Biochemist: What is the target, and where does the antibody sit?

Structural biologist: It is a DRBM domain-containing protein from Sordariales fungi, possibly just one domain of it. The modelled site is mostly loops, with some strand and helix, rich in aromatics and arginines. All structures and binding effects here are computed, not measured, and may be mistaken.

Biochemist: The target sequence is: MAYCRWTDMLKEICRVNNIAEPEYKLFSDRRGGRTAWSSTVYVSGAPYNSRFWYDGQYLQNAREDAAEVALKCIMPVLMCSPASSPSTSSTTPNLGRRY

The starting Fv, the initial lead, is: VH: QVQLPESGPRLVKPSETLSLTCSVSGESGSITDNAWTWIRQHPGKGLEWIGNIEGDGTTNYSPSLKTRLTISIDTSKNQFYLRLNSATAADTAVYYCARANMRLSRSGGPTYTIYVWGQGTTVTVSS VL: DIVMTQSPLSLPVTPGEPASISCRSSQSLLDDDGNNLLDWYLQKPGQSPQLLIYLDSYQASGVPDRFSGSGSGTYFTLKISRVEAEDVGVYYCMQSIDDSLTFGQGTKVEIK

Predicted structure:
């Protein structure tokens, strides 16, 4: 099996569903005297937060984390809690049905 | 896709330095955006971690190899390197370079997951 | 160094059946954020290792849903819900809680 970046997969899912490209925001905090970074990605205005914190040299890893959270909620809609998942309305049928 | 070819001499004489290069290429960005690691696998045996280097040059070495080991990075060439001095037959192995994800714990300590591996290169240490 | 002990070392399997591999650590792998710092790798015949599961239970990119991890502290399990022929190879656990990363000795999975 080949490794694919979560950010690339999320971008492609948005493209094929005519959804705007994902938008990433970064946040910082202090951890043990270091500046640590996390990210939130927005997909159709819905936020998905990264699970972990990263050193400032690894901001792309923060974005990958957020994208992983987003994809795992969106792709297997039945696997995500209602509070953290995008809408499963009939207007977005490509998620979780034909993969 | 990230490509991580390992290169260097495949035959090394005892007491000489084992030197390998990992060339990082592909669409996943600069070498400084990731942590990088060397792992080896002795013939017929399991995996052994050698050491890590971060994009800023910070290193962390296996205690068993630390006194002979140097890992370095050249950001202009998108390469990182392994040098293992005073080679012996026990250093005969397949050597892998790999990309690692570094996270920060609550105390600020680094933790690593190795998530993209090179193809590996066989190095034999023999007369 | 933290010792990682895998069981079994050899696991003959029949395609379509479930499989389970365990990994025990000599010290707790639970970090100060509550994460279990235990990753699972598969090395298929003639290939480089590949990441399957990280931090005990998270699936890596491109890994099939039939692979799952569970456990806590010092005892961890990788499960394959229905083994396929392509799942043969050597499975390794790895800890990353210590400065010195260590792997288990491997579990060779092969078709009966």
């Amino acid at each position: 099996m080949a490794y694919c970046r979560w950010t690339d997969m999320l971008k492609e899912i948005c493209r094929v569903n005519n959804i705007a490209e994902p938008e990433y925001k970064l946040f910082s905090d202090r951890r043990g005297g270091r500046t640590a970074w996390s990210s939130t990605v927005y997909v159709s205005g819905a936020p998905y937060n990264s699970r972990f914190w990263y050193d400032g040299q690894y901001l792309q890893n923060a974005r990958e984390d957020a994208a992983e959270v987003a994809l795992k909620c969106i792709m297997p809609v039945l696997m995500c809690s209602p509070a953290s998942s995008p809408s499963t309305s009939s207007t977005t049928p490509n998620l979780g049905r034909r993969y | 896709q990230v490509q991580l070819p390992e290169s260097g001499p495949r035959l090394v004489k005892p007491s000489e330095t084992l030197s390998l290069t990992c060339s990082v290429s592909g669409e996943s960005g600069s070498i400084t955006d990731n942590a990088w690691t060397w792992i080896r696998q002795h013939p017929g045996k399991g995996l052994e971690w050698i050491g890590n280097i971060e994009g800023d040059g910070t290193t962390n070495y296996s205690p068993s190899l630390k006194t002979r080991l140097t890992i370095s990075i050249d950001t202009s060439k998108n390469q990182f390197y392994l040098r293992l001095n005073s080679a012996t037959a026990a250093d005969t192995a397949v050597y892998y370079c790999a990309r690692a994800n570094m996270r920060l714990s609550r105390s600020g300590g680094p933790t690593y997951t190795i998530y993209v591996w090179g193809q590996g290169t066989t190095v034999t240490v023999s007369s | 160094d933290i010792v990682m002990t895998q069981s079994p070392l050899s696991l003959p399997v029949t395609p379509g059946e479930p499989a389970s591999i365990s990994c025990r650590s000599s010290q707790s792998l639970l970090d100060d954020d509550g994460n279990n710092l235990l990753d699972w790798y598969l090395q298929k015949p003639g290939q480089s290792p590949q990441l399957l599961i990280y931090l005990d239970s998270y699936q890596a990119s491109g890994v099939p849903d039939r692979f799952s991890g569970s456990g806590s502290g010092t005892y961890f399990t990788l499960k394959i819900s229905r083994v396929e022929a392509e799942d043969v190879g050597v499975y390794y656990c790895m800890q990353s809680i210590d400065d010195s990363l260590t792997f288990g000795q491997g579990t060779k999975v092969e078709i009966k």

Structural biologist: Numbering is sequential along each chain. HC and LC mark the antibody's heavy and light chains; residues without either label are the target's.

Biochemist: Does HC G55S make a better or worse binder?

Structural biologist: Neither; predicted binding stays comparable. This CDR-H2 position keeps its backbone hydrogen bond to Tyr58, and serine adds one to Gln57, apparently worth little. The current lead stays.

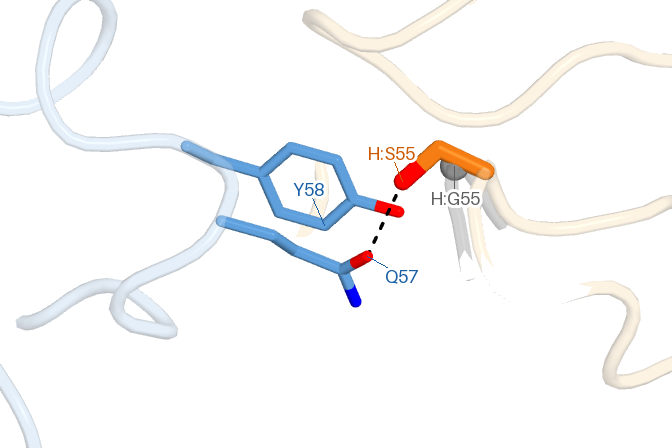
HC G55S beside Gln57 and Tyr58, with the old side chain gray, the new orange and target residues blue. Each close-up shows one of several predicted models, with close polar atoms joined by dashes; the text follows the consensus of the predictions, so the two can differ.

Biochemist: Is LC Q59R an upgrade?

Structural biologist: More of a predicted sidegrade. This CDR-L2 residue bonds to Lys72 through its backbone, which arginine does equally well.

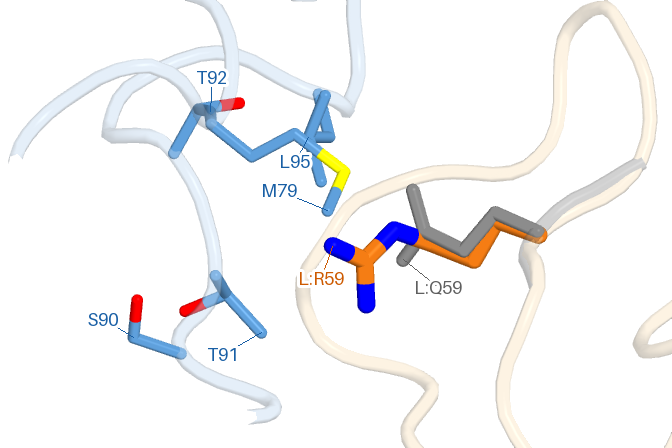
LC Q59R with Met79, Thr91 and Leu95, the old binder overlaid on the new pose.

Biochemist: With LC S61I, is binding tightened or loosened?

Structural biologist: Seemingly neither, in the model. This CDR-L2 serine lies against Tyr3 and Trp6 and hydrogen-bonds to the Cys4 backbone. Isoleucine trades that bond for packing on Arg5 and Met9, while heavy-chain contacts with Tyr3 disappear. Gains and losses may cancel.

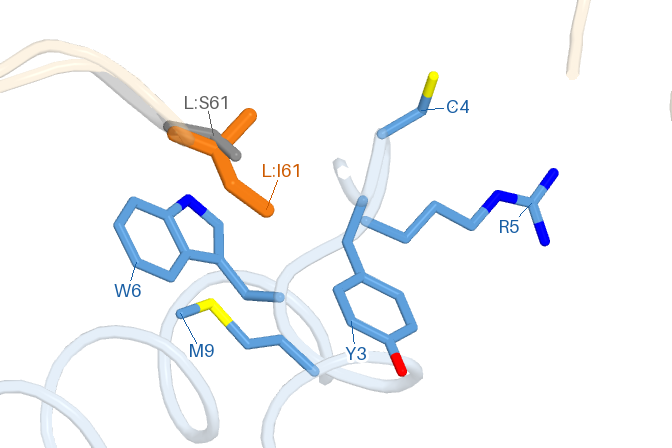
LC S61I with Tyr3, Cys4, Arg5, Trp6 and Met9.

Biochemist: Would HC D56Q + LC Y54F + LC L55F improve our hit?

Structural biologist: No, a predicted setback. HC Gln56 still bonds to Gln57, and LC Phe55 still meets Phe52. But framework LC Tyr54 loses its hydroxyl and its hydrogen bonds to Arg51 and Glu68. That is a plausible cost, though not isolated.

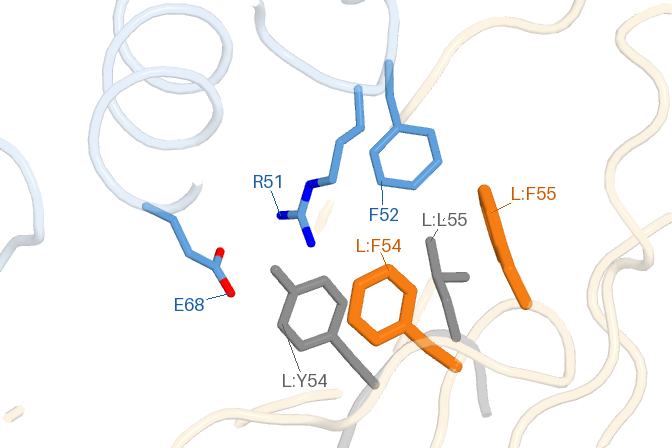
LC Y54F + LC L55F with Arg51, Phe52 and Glu68.

Biochemist: Is HC M102V + HC Y115W + LC S61R better or worse?

Structural biologist: Comparable, by prediction. In CDR-H3, the shorter HC Val102 keeps Tyr58 but loses Asp55, and HC Trp115 gives up Tyr3. LC Arg61 retains serine's contacts and adds a backbone bond to Tyr3, perhaps compensating.

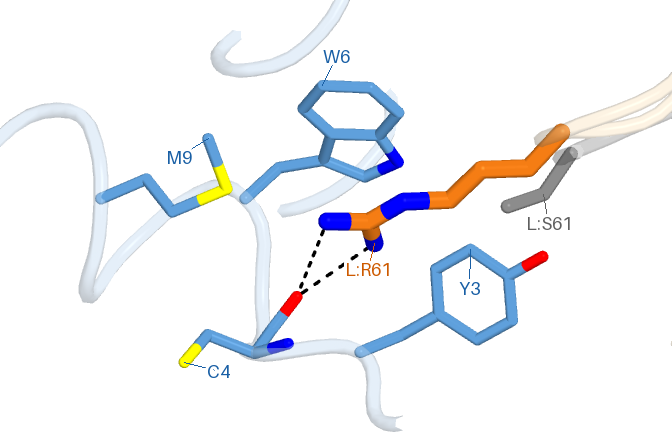
LC S61R with Tyr3, Cys4 and Trp6, the old binder overlaid on the new pose.

Biochemist: Is HC S28G + HC R103P + LC Q59R an upgrade?

Structural biologist: No, a large predicted downgrade, with no reliable placement of the antibody. LC Q59R is tolerated alone, and HC Ser28 only grazes Arg5. I suspect proline, which removes HC Arg103's packing on Phe52 and Tyr54 and constrains the CDR-H3 backbone.

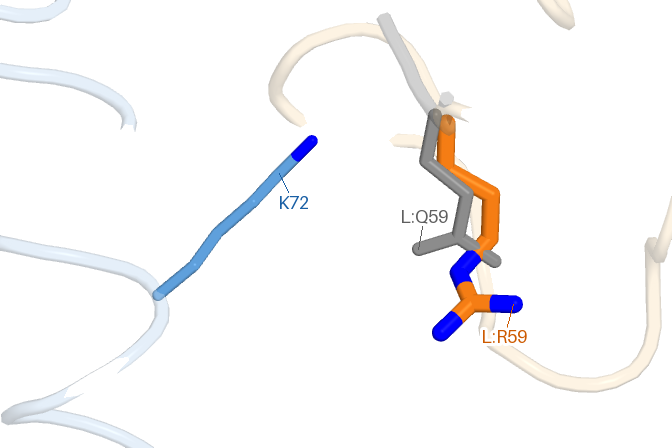
LC Q59R near Lys72, the variant overlaid on the earlier pose.

Biochemist: Does HC D33G + HC R106Y + HC S107R tighten or loosen binding?

Structural biologist: Loosens it, by the look of the model. HC Tyr106 gains packing on Arg31, the other two positions remain marginal, and HC Gly55 loses its bond to Tyr58. Glycine might make CDR-H1 floppier, but the contacts identify no clear cause.

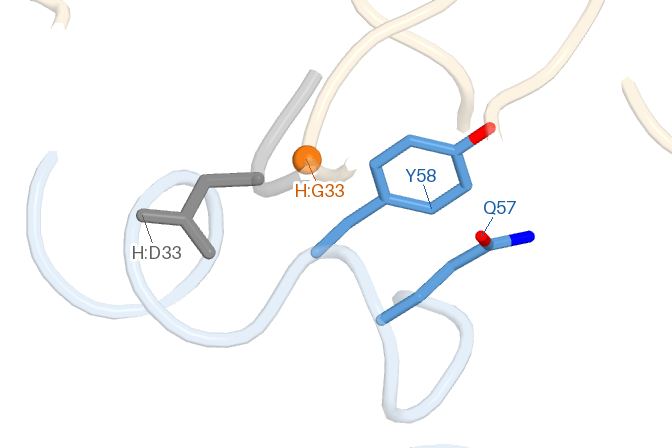
HC D33G near Gln57 and Tyr58.

Biochemist: Would switching to HC S105P improve matters?

Structural biologist: No, a computed setback. The serine's backbone hydrogen bond to Arg31 disappears, and LC Ser61 loses Tyr3 and Cys4. Proline's ring restricts the backbone, probably spoiling CDR-H3's fit against Arg31.

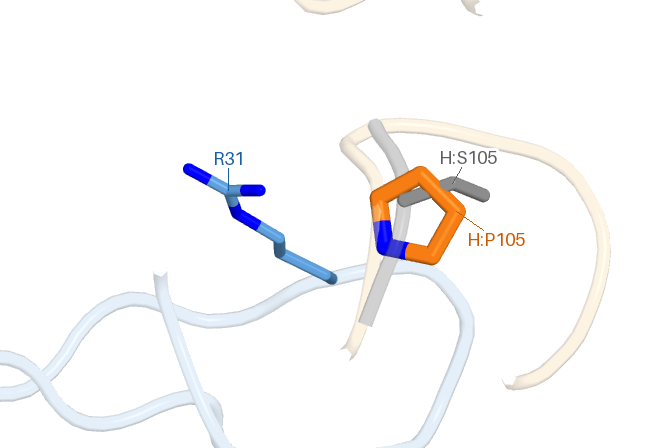
HC S105P beside Arg31.

Biochemist: Could you assess HC S28M + HC T32S + HC R103E?

Structural biologist: A much worse binder, as predicted. Both CDR-H1 positions stay peripheral, and HC Glu103 still lies on Phe52 and Tyr54. Aromatic faces generally prefer a cation to a carboxylate, so charge reversal may hurt, although HC Gly108 also loses its bond to Arg34.

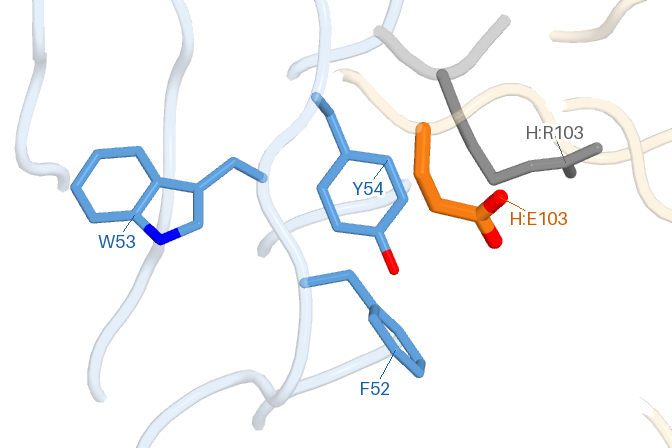
HC R103E with Phe52, Trp53 and Tyr54.

Biochemist: Is HC L104F + LC Q59Y + LC A60K an upgrade?

Structural biologist: No, a steep predicted downgrade, without a trustworthy pose. In the current lead, HC Leu104 nestles among Arg34, Ala36, Tyr54 and Asp55, its backbone bonding to Arg31 and Trp53. Phenylalanine may be too bulky there, though the CDR-L2 mutations, near Lys72 and Trp6, could contribute.

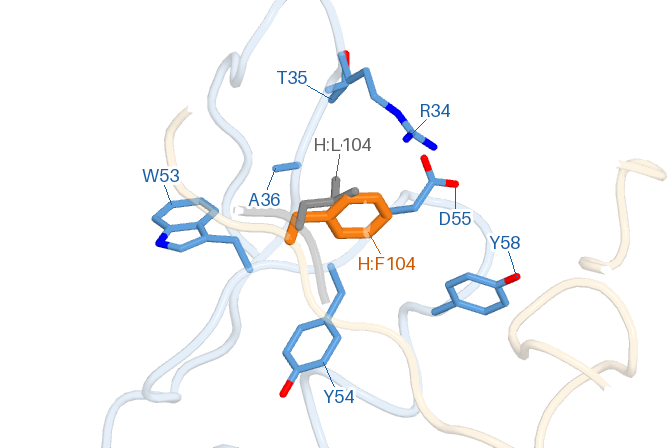
HC L104F among Arg34, Ala36, Trp53, Tyr54 and Asp55, overlaid on the earlier pose.

Biochemist: With HC T32N + HC S107K + LC Y58S, is binding tighter or looser?

Structural biologist: Much looser, the model suggests. The heavy-chain positions hardly reach the target before or after. LC Tyr58 in CDR-L2 rests on Arg51 and Phe52, whereas serine offers only a hydrogen bond to Arg51. Losing that broad ring is the likeliest explanation.

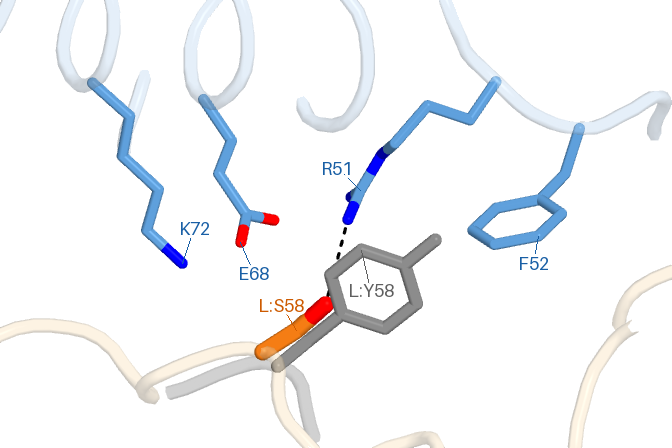
LC Y58S with Arg51, Phe52, Glu68 and Lys72.

Biochemist: Would HC R106K improve our hit?

Structural biologist: No, it is predicted to be a lateral change. Both side chains are positive and merely brush Arg31 and Gly32. The bond from HC Gly108 to Arg34 goes, apparently at little cost.

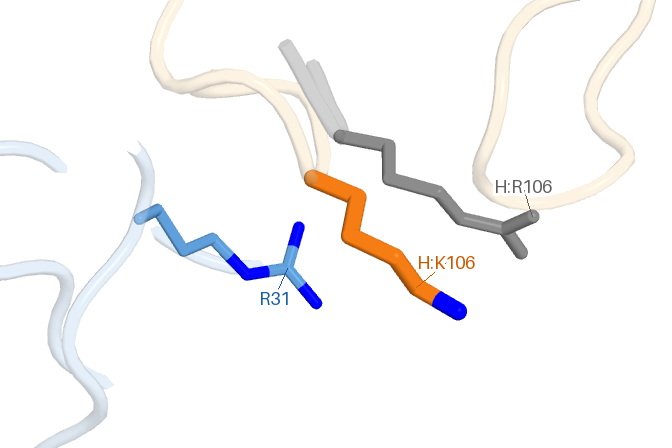
HC R106K near Arg31.

Biochemist: Does HC A35P make a better or worse binder?

Structural biologist: A better one, by prediction, and it becomes the current lead. Alanine scarcely reaches Tyr58, while proline packs against it. Nearby, HC Asn34 gains a hydrogen bond to Asn61, HC Glu54 a salt bridge with Arg34, and HC Gly55 a backbone bond to Gln57. Proline rings suit aromatic faces, and this one may also steady CDR-H1.

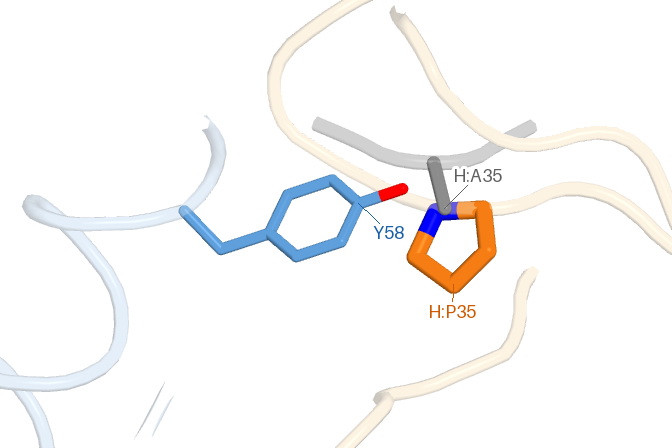
HC A35P beside Tyr58.

Biochemist: Is HC E54L an upgrade?

Structural biologist: No, a large computed downgrade. This CDR-H2 glutamate pairs with Arg34 and hydrogen-bonds to Gln57. Leucine can do neither and just skims Tyr58, and HC Asn34 loses Asn61 too. This spot seems to need a polar partner.

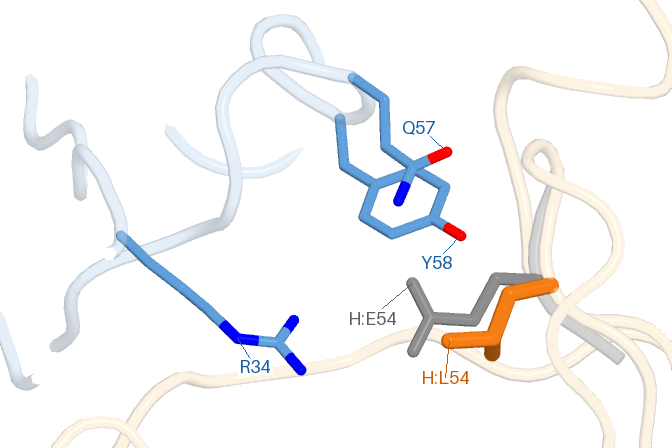
HC E54L with Arg34, Gln57 and Tyr58.

Biochemist: Does HC I31M + HC T32V + HC L104F tighten or loosen binding?

Structural biologist: Loosens it greatly, by prediction, leaving no dependable pose. The two CDR-H1 positions have little or no target contact in the current lead. HC L104F again accompanies a collapse, with different companions, which strengthens the case for a snug pocket without proving it.

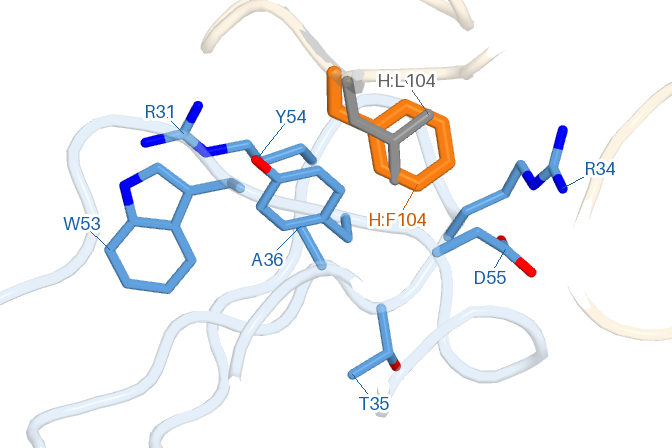
HC L104F with Arg31, Arg34, Ala36, Trp53, Tyr54 and Asp55.

Biochemist: Would swapping the current lead for HC G29V + HC N101I + HC Y115L improve our hit?

Structural biologist: Yes, a predicted improvement, and all three carry forward. HC Asn101 only grazes Tyr54 and Asn61 in the outgoing lead, while isoleucine packs on both. HC Val29 brushes Arg5, and position HC 115 has no lasting contact either way. The hydrophobic packing may explain the gain, but is not isolated. HC Gly108 regains Arg34, while HC Asn34's bond and HC Glu54's salt bridge vanish, so neither looks essential.

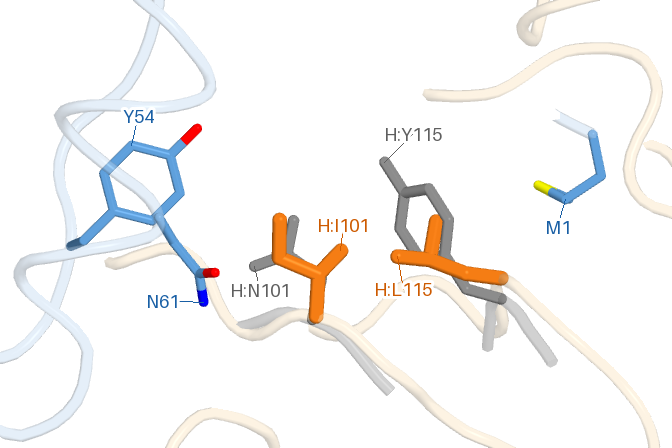
HC N101I + HC Y115L with Met1, Tyr54 and Asn61.

Biochemist: Is HC T32S + HC P35A + LC D56A better or worse?

Structural biologist: Far worse, by prediction. Restoring alanine removes proline's packing on Tyr58, consistent with the earlier gain. HC Ser32 is marginal and LC Ala56 makes no stable contact, but either could matter indirectly.

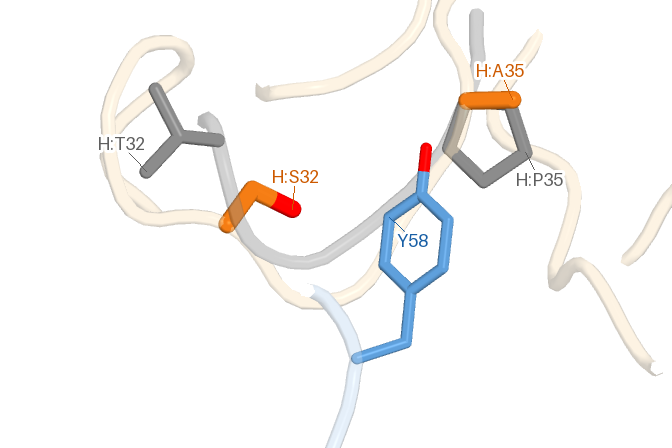
HC T32S + HC P35A near Tyr58.

Biochemist: Which design comes out best?

Structural biologist: The one carrying HC G29V + HC A35P + HC N101I + HC Y115L, with a confidently modelled interface and far better predicted binding than the start.

Its sequence is: VH: QVQLPESGPRLVKPSETLSLTCSVSGESVSITDNPWTWIRQHPGKGLEWIGNIEGDGTTNYSPSLKTRLTISIDTSKNQFYLRLNSATAADTAVYYCARAIMRLSRSGGPTYTILVWGQGTTVTVSS VL: DIVMTQSPLSLPVTPGEPASISCRSSQSLLDDDGNNLLDWYLQKPGQSPQLLIYLDSYQASGVPDRFSGSGSGTYFTLKISRVEAEDVGVYYCMQSIDDSLTFGQGTKVEIK

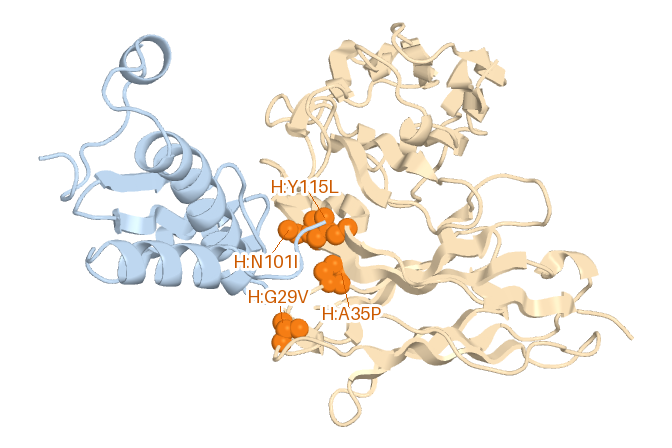
The final complex, target pale blue and binder pale orange, with side chains that differ from the start as orange spheres.

Biochemist: So what does this target want?

Structural biologist: The predictions favor close packing on its aromatics: HC Pro35 and HC Met102 on Tyr58, a hydrophobic HC Ile101 on Tyr54 and Asn61, and HC Arg103 and LC Tyr58 on Phe52. HC Leu104 appears to anchor CDR-H3, with backbone bonds to Arg31 and Trp53. Around these, they favor polar partners: HC Glu54 for Gln57, the LC Tyr54 hydroxyl for Arg51, and LC Asp33, never varied, for Arg31. HC 55, LC 59 and LC 61 tolerate the single mutations examined, without gain.

The clearest things to avoid are leucine at HC 54 and proline at HC 105. Combined mutations also argue, less directly, against phenylalanine at HC 104, proline or glutamate at HC 103, and a small side chain at LC 58.